# Substitutions in a nanobody against a Nocardia acyl carrier protein

An exposed phenylalanine on a short helix marks the site addressed here on acyl carrier protein from Nocardia, offering an aromatic face to a nanobody binder. All structures and changes in binding are computed, not measured.

Target sequence: MTTKDFLLEYIAHAWLDGNGDGLSSDTPLLDLNIISSAEVFDLVHSIQAEFGIVVPFQEIKPDNFRSVDVIADLIDRLEKQ

Starting binder: AVQLQASGGGFVQPGGSLRLSCAASGFTFDDYIMGWFRQAPGKEREFVSYIVRRSGSAYYEDSVKGRFTISRDNSKNTVYLQMNSLRAEDTATYYCAALTFSVRTSSSEIYWGQGTQVTVSS

Backbone model:
């Protein structure tokens, strides 16, 4: 399962009742209120569990969570460290 | 104003235990996560553990897994770090931190408390 596939599936299951039909990797998650502030923290936990990484506090900011594309880029950067 | 007050540090022998507390005030408890970092003399501040305020999910740096436990008491706006099987390497100033994240304002902030000293020595 790719990073983007995991993220799309998780978001659809957690916050869209399993229906990801309208969700793409460039969907503006924060601007459309698909995920809230508190839900970002749950997403960070799931990312850490799935990919075995630690997301530093400095990386938990809106610019890094605007879309699945951006979140996947963050994960890729943290895995190479 | 946001305030984080860390306490519970002290002097302990190797193998001993300490419990740190960090009380938060000045912002809503629902909108943040809290964690612990530590800094030994001459070293960079390093991650120890954090807990998600709402869900209670916890995460740990590898060297403390199985020895440290983070927990929360939301009614007191407080997090705890139970430190067992302490080693000399755990000697550091321990800092409580909180991270807020706001979709509405498109912003995040990290708040740091004053440190509490933990010294593990025979």
């Amino acid at each position: 399962m790719t990073t983007k596939d995991f993220l799309l599936e998780y978001i659809a299951h957690a916050w869209l009742d399993g229906n990801g039909d309208g969700l793409s990797s460039d969907t503006p998650l924060l601007d459309l209120n698909i995920i809230s502030s508190a839900e970002v923290f749950d997403l960070v936990h799931s990312i850490q569990a799935e990919f075995g990484i630690v997301v530093p506090f400095q990386e938990i900011k809106p610019d890094n969570f605007r879309s699945v594309d951006v979140i996947a880029d963050l994960i890729d950067r943290l895995e190479k460290q | 104003a946001v305030q984080l007050q860390a306490s519970g540090g002290g002097f302990v022998q190797p193998g001993g235990s300490l419990r740190l507390s960090c009380a938060a005030s000045g912002f809503t408890f629902d909108d943040y996560i809290m964690g612990w970092f530590r800094q030994a003399p001459g070293k960079e501040r390093e991650f120890v553990s954090y807990i998600v305020r709402r869900s209670g999910s916890a995460y740990y740096e590898d060297s403390v897994k199985g020895r440290f436990t983070i927990s929360r008491d939301n009614s007191k706006n407080t997090v705890y770090l139970q430190m067992n099987s302490l080693r000399a390497e755990d000697t550091a100033t321990y800092y409580c931190a909180a991270l807020t994240f706001s979709v509405r304002t498109s912003s995040s902030e990290i708040y740091w408390g004053q440190g509490t000293q933990v010294t593990v020595s025979s």

Numbering is sequential along each chain and follows no antibody scheme. Initially, that phenylalanine, target Phe57, meets binder Ile33, Phe37, Tyr50, Leu99 and Ile110. Nearby, binder Phe101 lies among target Val40, Phe41, Ile60 and Pro62. Each candidate is compared with the working design, the best binder up to that point.

## 1. Y50L

Y50L is predicted to make the binder far inferior to the starting design. In CDR2, Tyr50 hydrogen-bonds to target Gln48 and rests against target Phe57. Leucine cannot form such a bond and may suit this partly polar spot poorly, but the candidate yields no reliable complex to inspect.

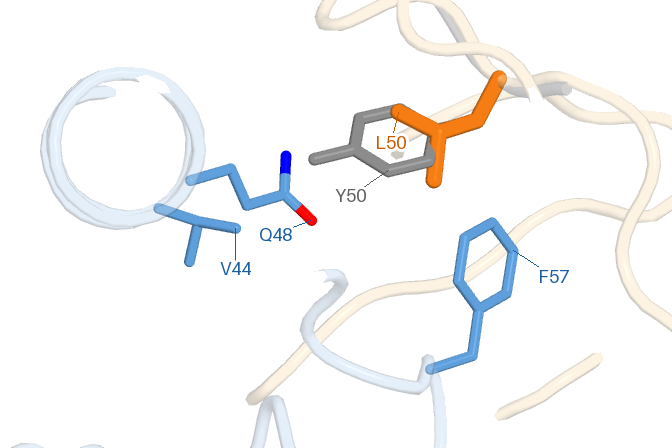
Y50L is overlaid on the earlier pose, with the old side chain gray, the new one orange and target Val44, Gln48 and Phe57 blue. Here and below, any dashes link polar atoms that lie close in one sampled model; only those that persist from model to model count as bonds in the text.

## 2. I110R

With I110R, the binder is expected to bind much less strongly. Ile110 in CDR3 lies against target Phe57 and Gln58. A long, charged side chain plausibly disrupts this nonpolar contact, although the candidate's placement is too uncertain to tell.

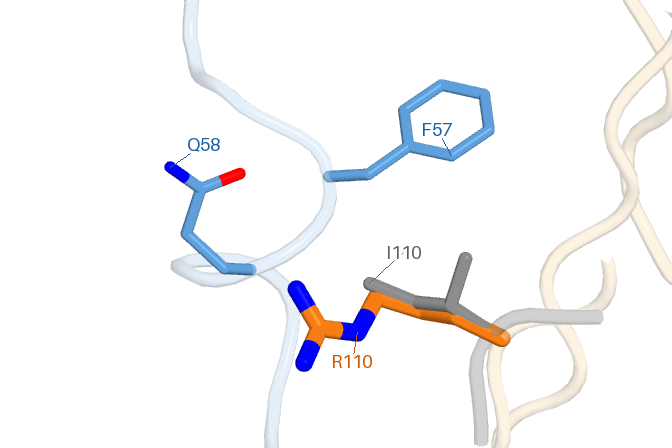
I110R is shown with target Phe57 and Gln58.

## 3. V52A and S55Q

The V52A and S55Q candidate looks like a wash in the prediction and is not kept. Val52 and Ser55 in CDR2 only graze target Asp42, with Val52 also near target Phe41. Neither replacement makes a lasting contact, so little appears to be lost or gained.

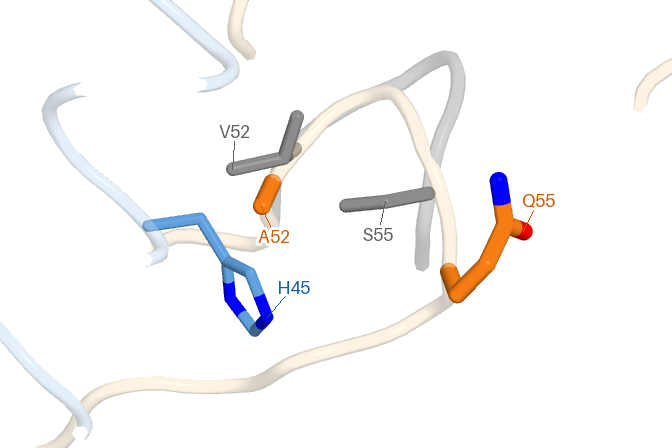
V52A and S55Q are shown near target His45, with the old binder overlaid on the new pose.

## 4. Y59I and S108Y

The candidate carrying Y59I and S108Y is modelled to engage the target less strongly. Tyr59 in CDR2 and Ser108 in CDR3 hydrogen-bond to the target backbone at Ile53 and Ile60, respectively. Isoleucine lacks a hydroxyl, and tyrosine holds one much farther out than serine. Either change could be responsible, and no dependable binding geometry emerges.

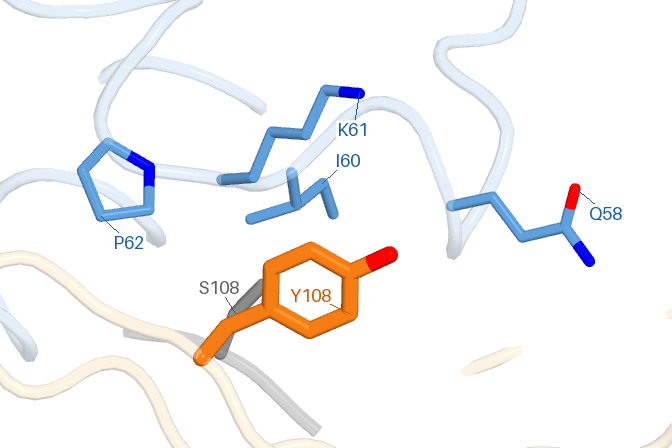
S108Y is shown with target Gln58, Ile60, Lys61 and Pro62.

## 5. D31K and Y59D

For D31K with Y59D, the computed verdict is destabilizing for binding. Asp31 in CDR1 merely brushes target Phe41, whereas binder Tyr59 leans on target Gln48 and Val54. Losing that ring is a plausible cost, but the substitutions are not separated and the candidate cannot be placed reliably.

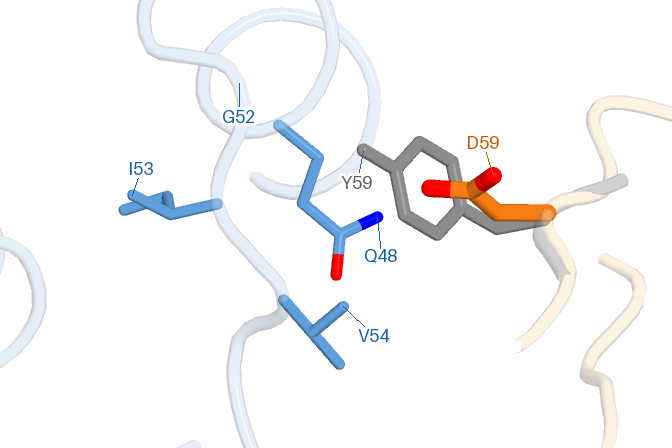
Y59D is overlaid on the earlier pose beside target Gln48, Gly52, Ile53 and Val54.

## 6. F29D and G35Y

Together, F29D and G35Y greatly improve predicted binding, and this candidate becomes the working design. In CDR1, position 29 has no stable target contact before or after. Gly35 scarcely reaches target Phe57, but Tyr35 sits against it, plausibly filling the space that glycine leaves empty. Neither substitution is tested alone, so the credit belongs to the pair.

The surrounding contacts shift too. Binder Ile33 and Tyr50 leave target Phe57, and binder Phe47 leaves target Val54. Binder Tyr50 and Tyr59 now meet target His45, and binder Phe101 reaches target Leu30.

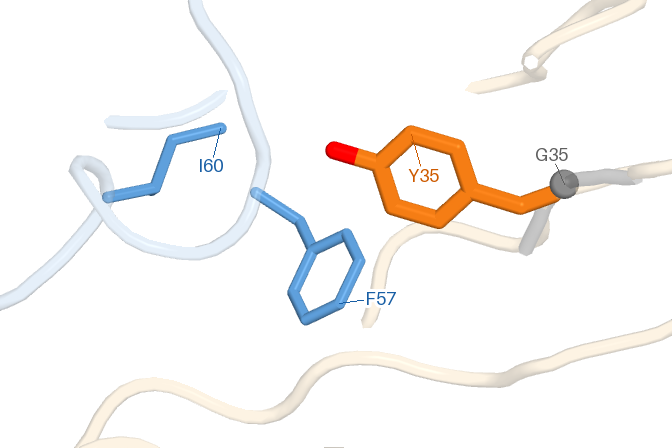
G35Y is shown with target Phe57 and Ile60.

## 7. Y35M

In predicted binding, Y35M leaves the binder far inferior to the working design. Methionine still touches target Phe57, but binder Trp112 loses that ring, while binder Leu99 gains contact with target Phe41 and Phe57. The result suggests that a flexible nonpolar chain cannot replace the flat, rigid ring of tyrosine here.

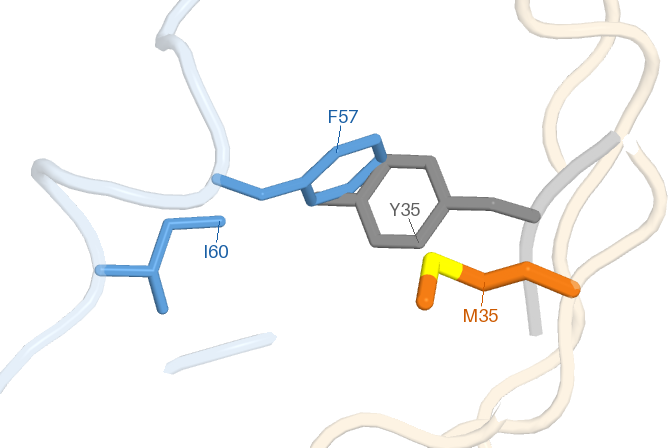
Y35M is shown with target Phe57 and Ile60.

## 8. I110S

Given I110S, the binder is expected to bind less strongly. Serine remains against target Phe57 but offers less nonpolar surface, and new contacts from binder Leu99 and Phe101 apparently do not compensate. Taken with I110R, this suggests a preference for a hydrophobic side chain.

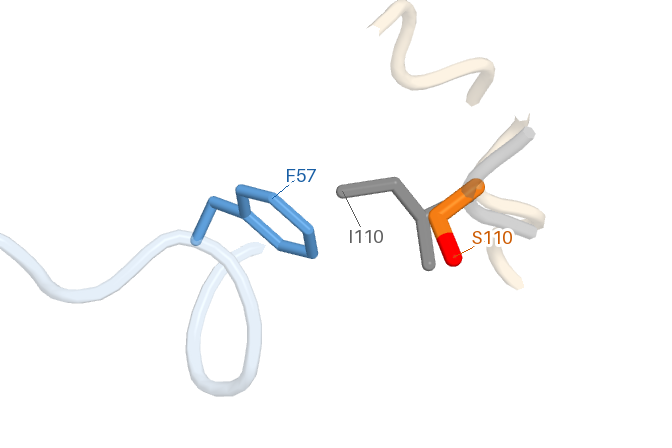
I110S is shown with target Phe57.

## 9. T100A and S107I

The T100A and S107I candidate looks like a step backward in the model. In CDR3, position 100 loses its faint contact with target Phe41, and position 107 stays at the fringe of target Pro62. Binder Arg54 gains target Ala38, while binder Phe101 loses target Phe65. A subtle shift of the loop may be the cost, though neither substitution can be singled out.

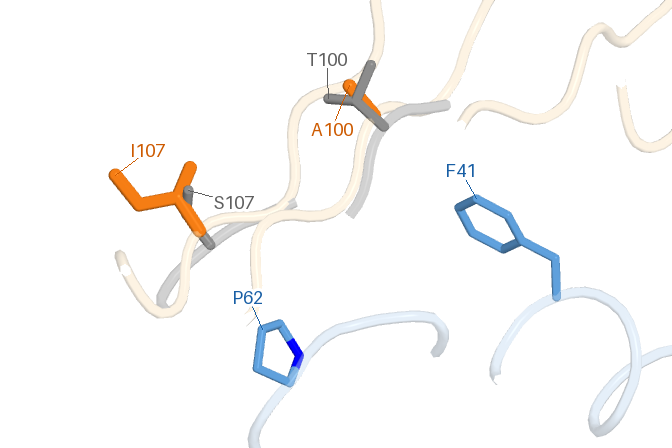
T100A and S107I are shown with target Phe41 and Pro62.

## 10. Y32Q

The Y32Q candidate is predicted to engage the target more strongly and becomes the working design. Tyrosine and glutamine at this CDR1 position both just skim target Phe41, so the contacts do not explain the gain.

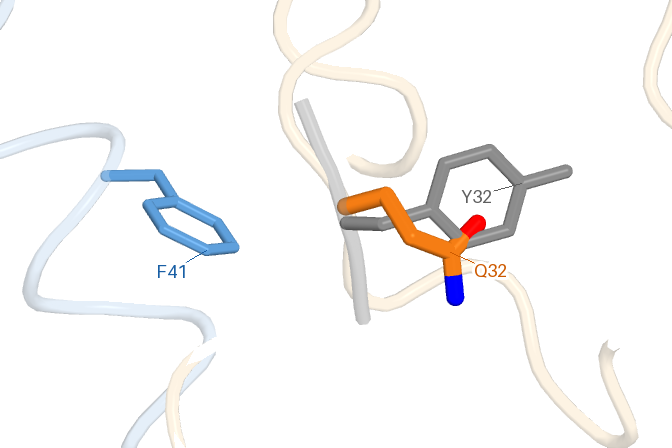
Y32Q is shown with target Phe41.

## 11. S55I and A58H

S55I with A58H is computed to be strongly destabilizing for binding. In the working design, Ser55 of CDR2 hydrogen-bonds to target Asp42; isoleucine instead puts a nonpolar group against that carboxylate. Binder position 58 stays marginal to target His45, which loses its contact with binder Tyr59. Covering a charge while removing its partner is a likely penalty, but A58H may contribute.

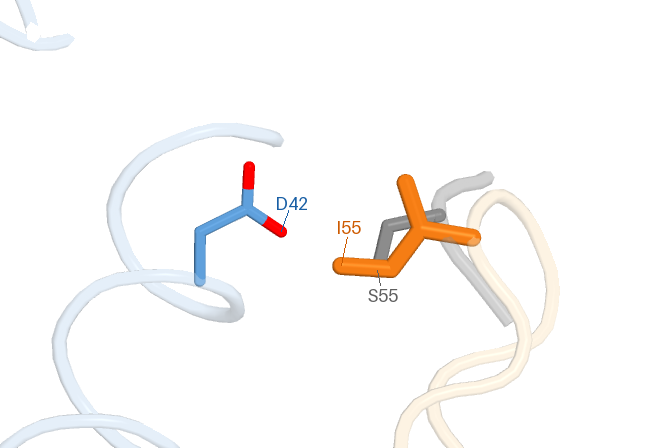
S55I is shown with target Asp42.

## 12. S57N

S57N leaves predicted binding about the same and is not carried forward. Like serine, asparagine at this CDR2 position lies against target His45, and it adds a hydrogen bond to target Asp42. That bond may do little more than repay the cost of displacing water.

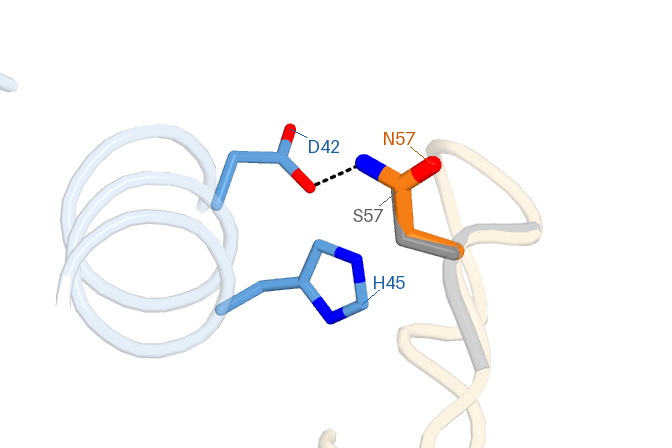
S57N is shown with target Asp42 and His45.

## 13. Y50S

Y50S is predicted to make the binder superior to the working design and is carried forward. Serine keeps the hydrogen bond to target His45 while giving up target Gln48. Binder Ile33, Val52 and Arg54 gain contact with target His45, Asp42 and Ala38, respectively, although binder Ser57 no longer presses against that histidine.

A smaller residue that retains a hydroxyl may let its neighbours settle closer. Leucine offers no hydroxyl, although it is tested only in the starting design, which lacks Tyr35.

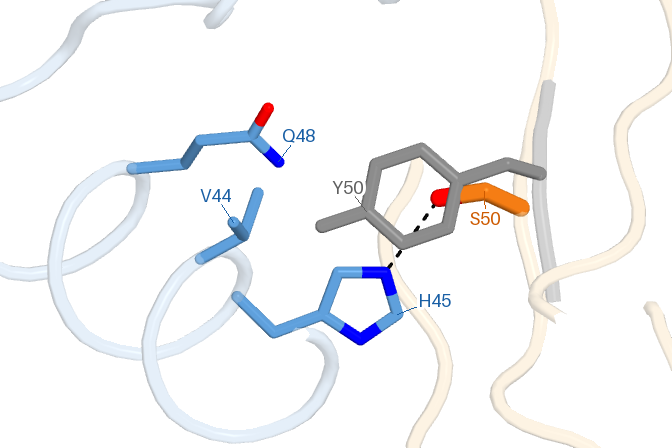
Y50S is shown with target Val44, His45 and Gln48.

## 14. I33F

With I33F, the binder is expected to bind about as strongly, and isoleucine stays. Ile33 in CDR1 touches target Phe41 and His45; phenylalanine also reaches target Val44 and Ile60. The wider contact brings no evident benefit.

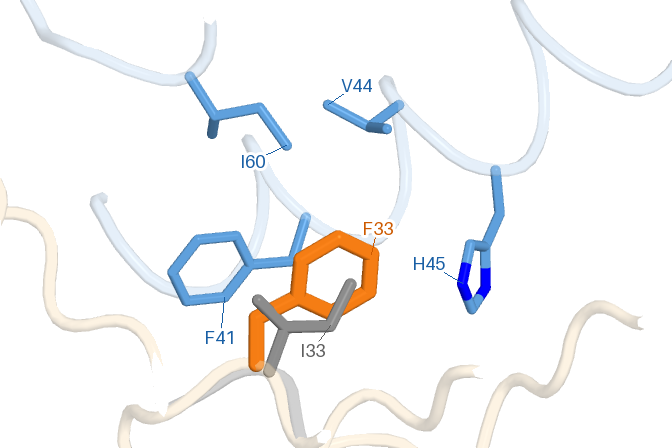
I33F is shown with target Phe41, Val44, His45 and Ile60.

## 15. S57K

The S57K candidate looks like a setback for predicted binding. Binder Ser57 now hydrogen-bonds to target His45 through both backbone and side chain. Lysine lies along target Asp42 and His45 without those bonds, and binder Val52 and Tyr59 lose their respective contacts with these residues. A long side chain probably crowds this part of CDR2.

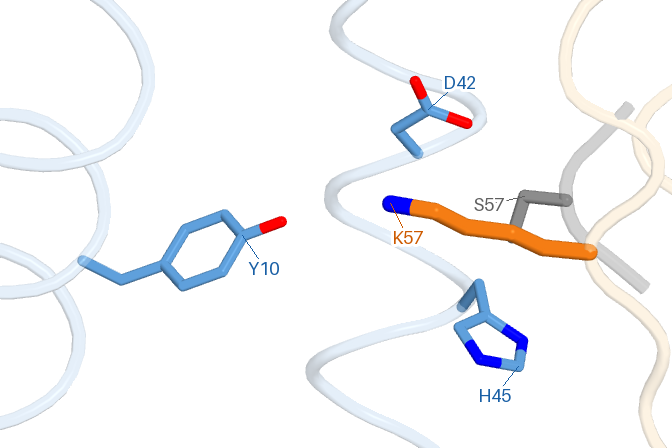
S57K is shown with target Tyr10, Asp42 and His45.

## 16. S57R and F101V

The candidate with S57R and F101V is modelled to engage the target less strongly. Arginine keeps the backbone hydrogen bond to target His45 and adds bonds to target Tyr10 and Ser46. In CDR3, valine retains target Ser37, Phe41, Ile60 and Pro62 but loses Leu30, Val40, Lys61 and Phe65. An underfilled pocket may outweigh the new bonds, including those from binder Asp31, but arginine could also share lysine's drawback.

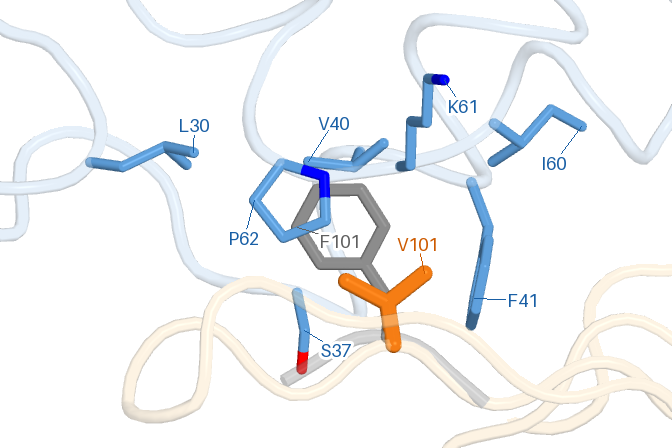
F101V is shown with target Leu30, Ser37, Val40, Phe41, Ile60, Lys61 and Pro62.

## 17. S107W

S107W does not appreciably move predicted binding and is not kept. Despite its bulk, tryptophan at this CDR3 position only grazes target Pro62, as serine does. Binder Phe101 gains a backbone hydrogen bond to target Ser37 without clear effect.

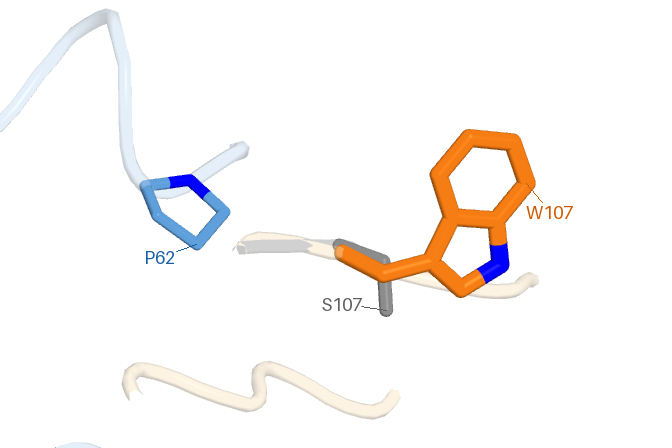
S107W is shown with target Pro62.

## The final design and what the target favors

The best design is candidate 13, which carries F29D, Y32Q, G35Y and Y50S. It is predicted to bind far better than the starting binder, and its interface is modelled with confidence.

Final binder: AVQLQASGGGFVQPGGSLRLSCAASGFTDDDQIMYWFRQAPGKEREFVSSIVRRSGSAYYEDSVKGRFTISRDNSKNTVYLQMNSLRAEDTATYYCAALTFSVRTSSSEIYWGQGTQVTVSS

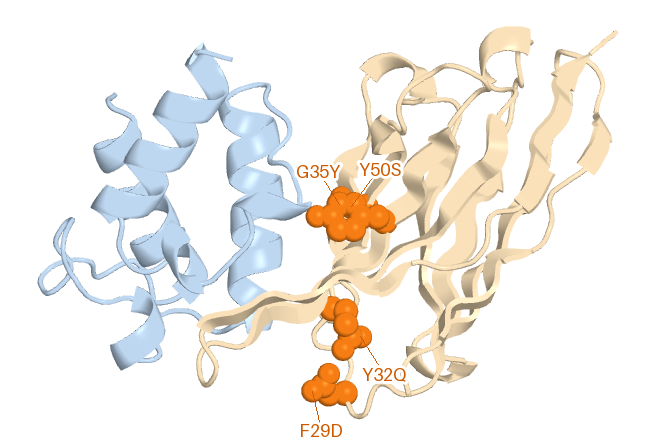
The final complex is shown with the target pale blue, the binder pale orange and the side chains that differ from the start as orange spheres.

The predictions favor aromatic and nonpolar side chains around target Phe57, supplied by binder Tyr35, Phe37, Ile110 and Trp112. Binder Phe101 fills the pocket lined by target Leu30, Val40, Phe41, Ile60 and Phe65, where a large ring appears preferable. Facing target Asp42 and His45, small hydrogen-bonding residues suit binder positions 50, 55 and 57. Binder Tyr59 seems worth retaining, and binder Gln32 is favored over tyrosine for reasons the contacts leave open.

In the binder, the predictions argue against methionine at 35, leucine at 50, lysine at 57, and arginine or serine at 110. Paired substitutions also caution, less firmly, against a nonpolar residue at 55 or a smaller one at 101. Extra bulk at 33 or 107 brings no predicted gain.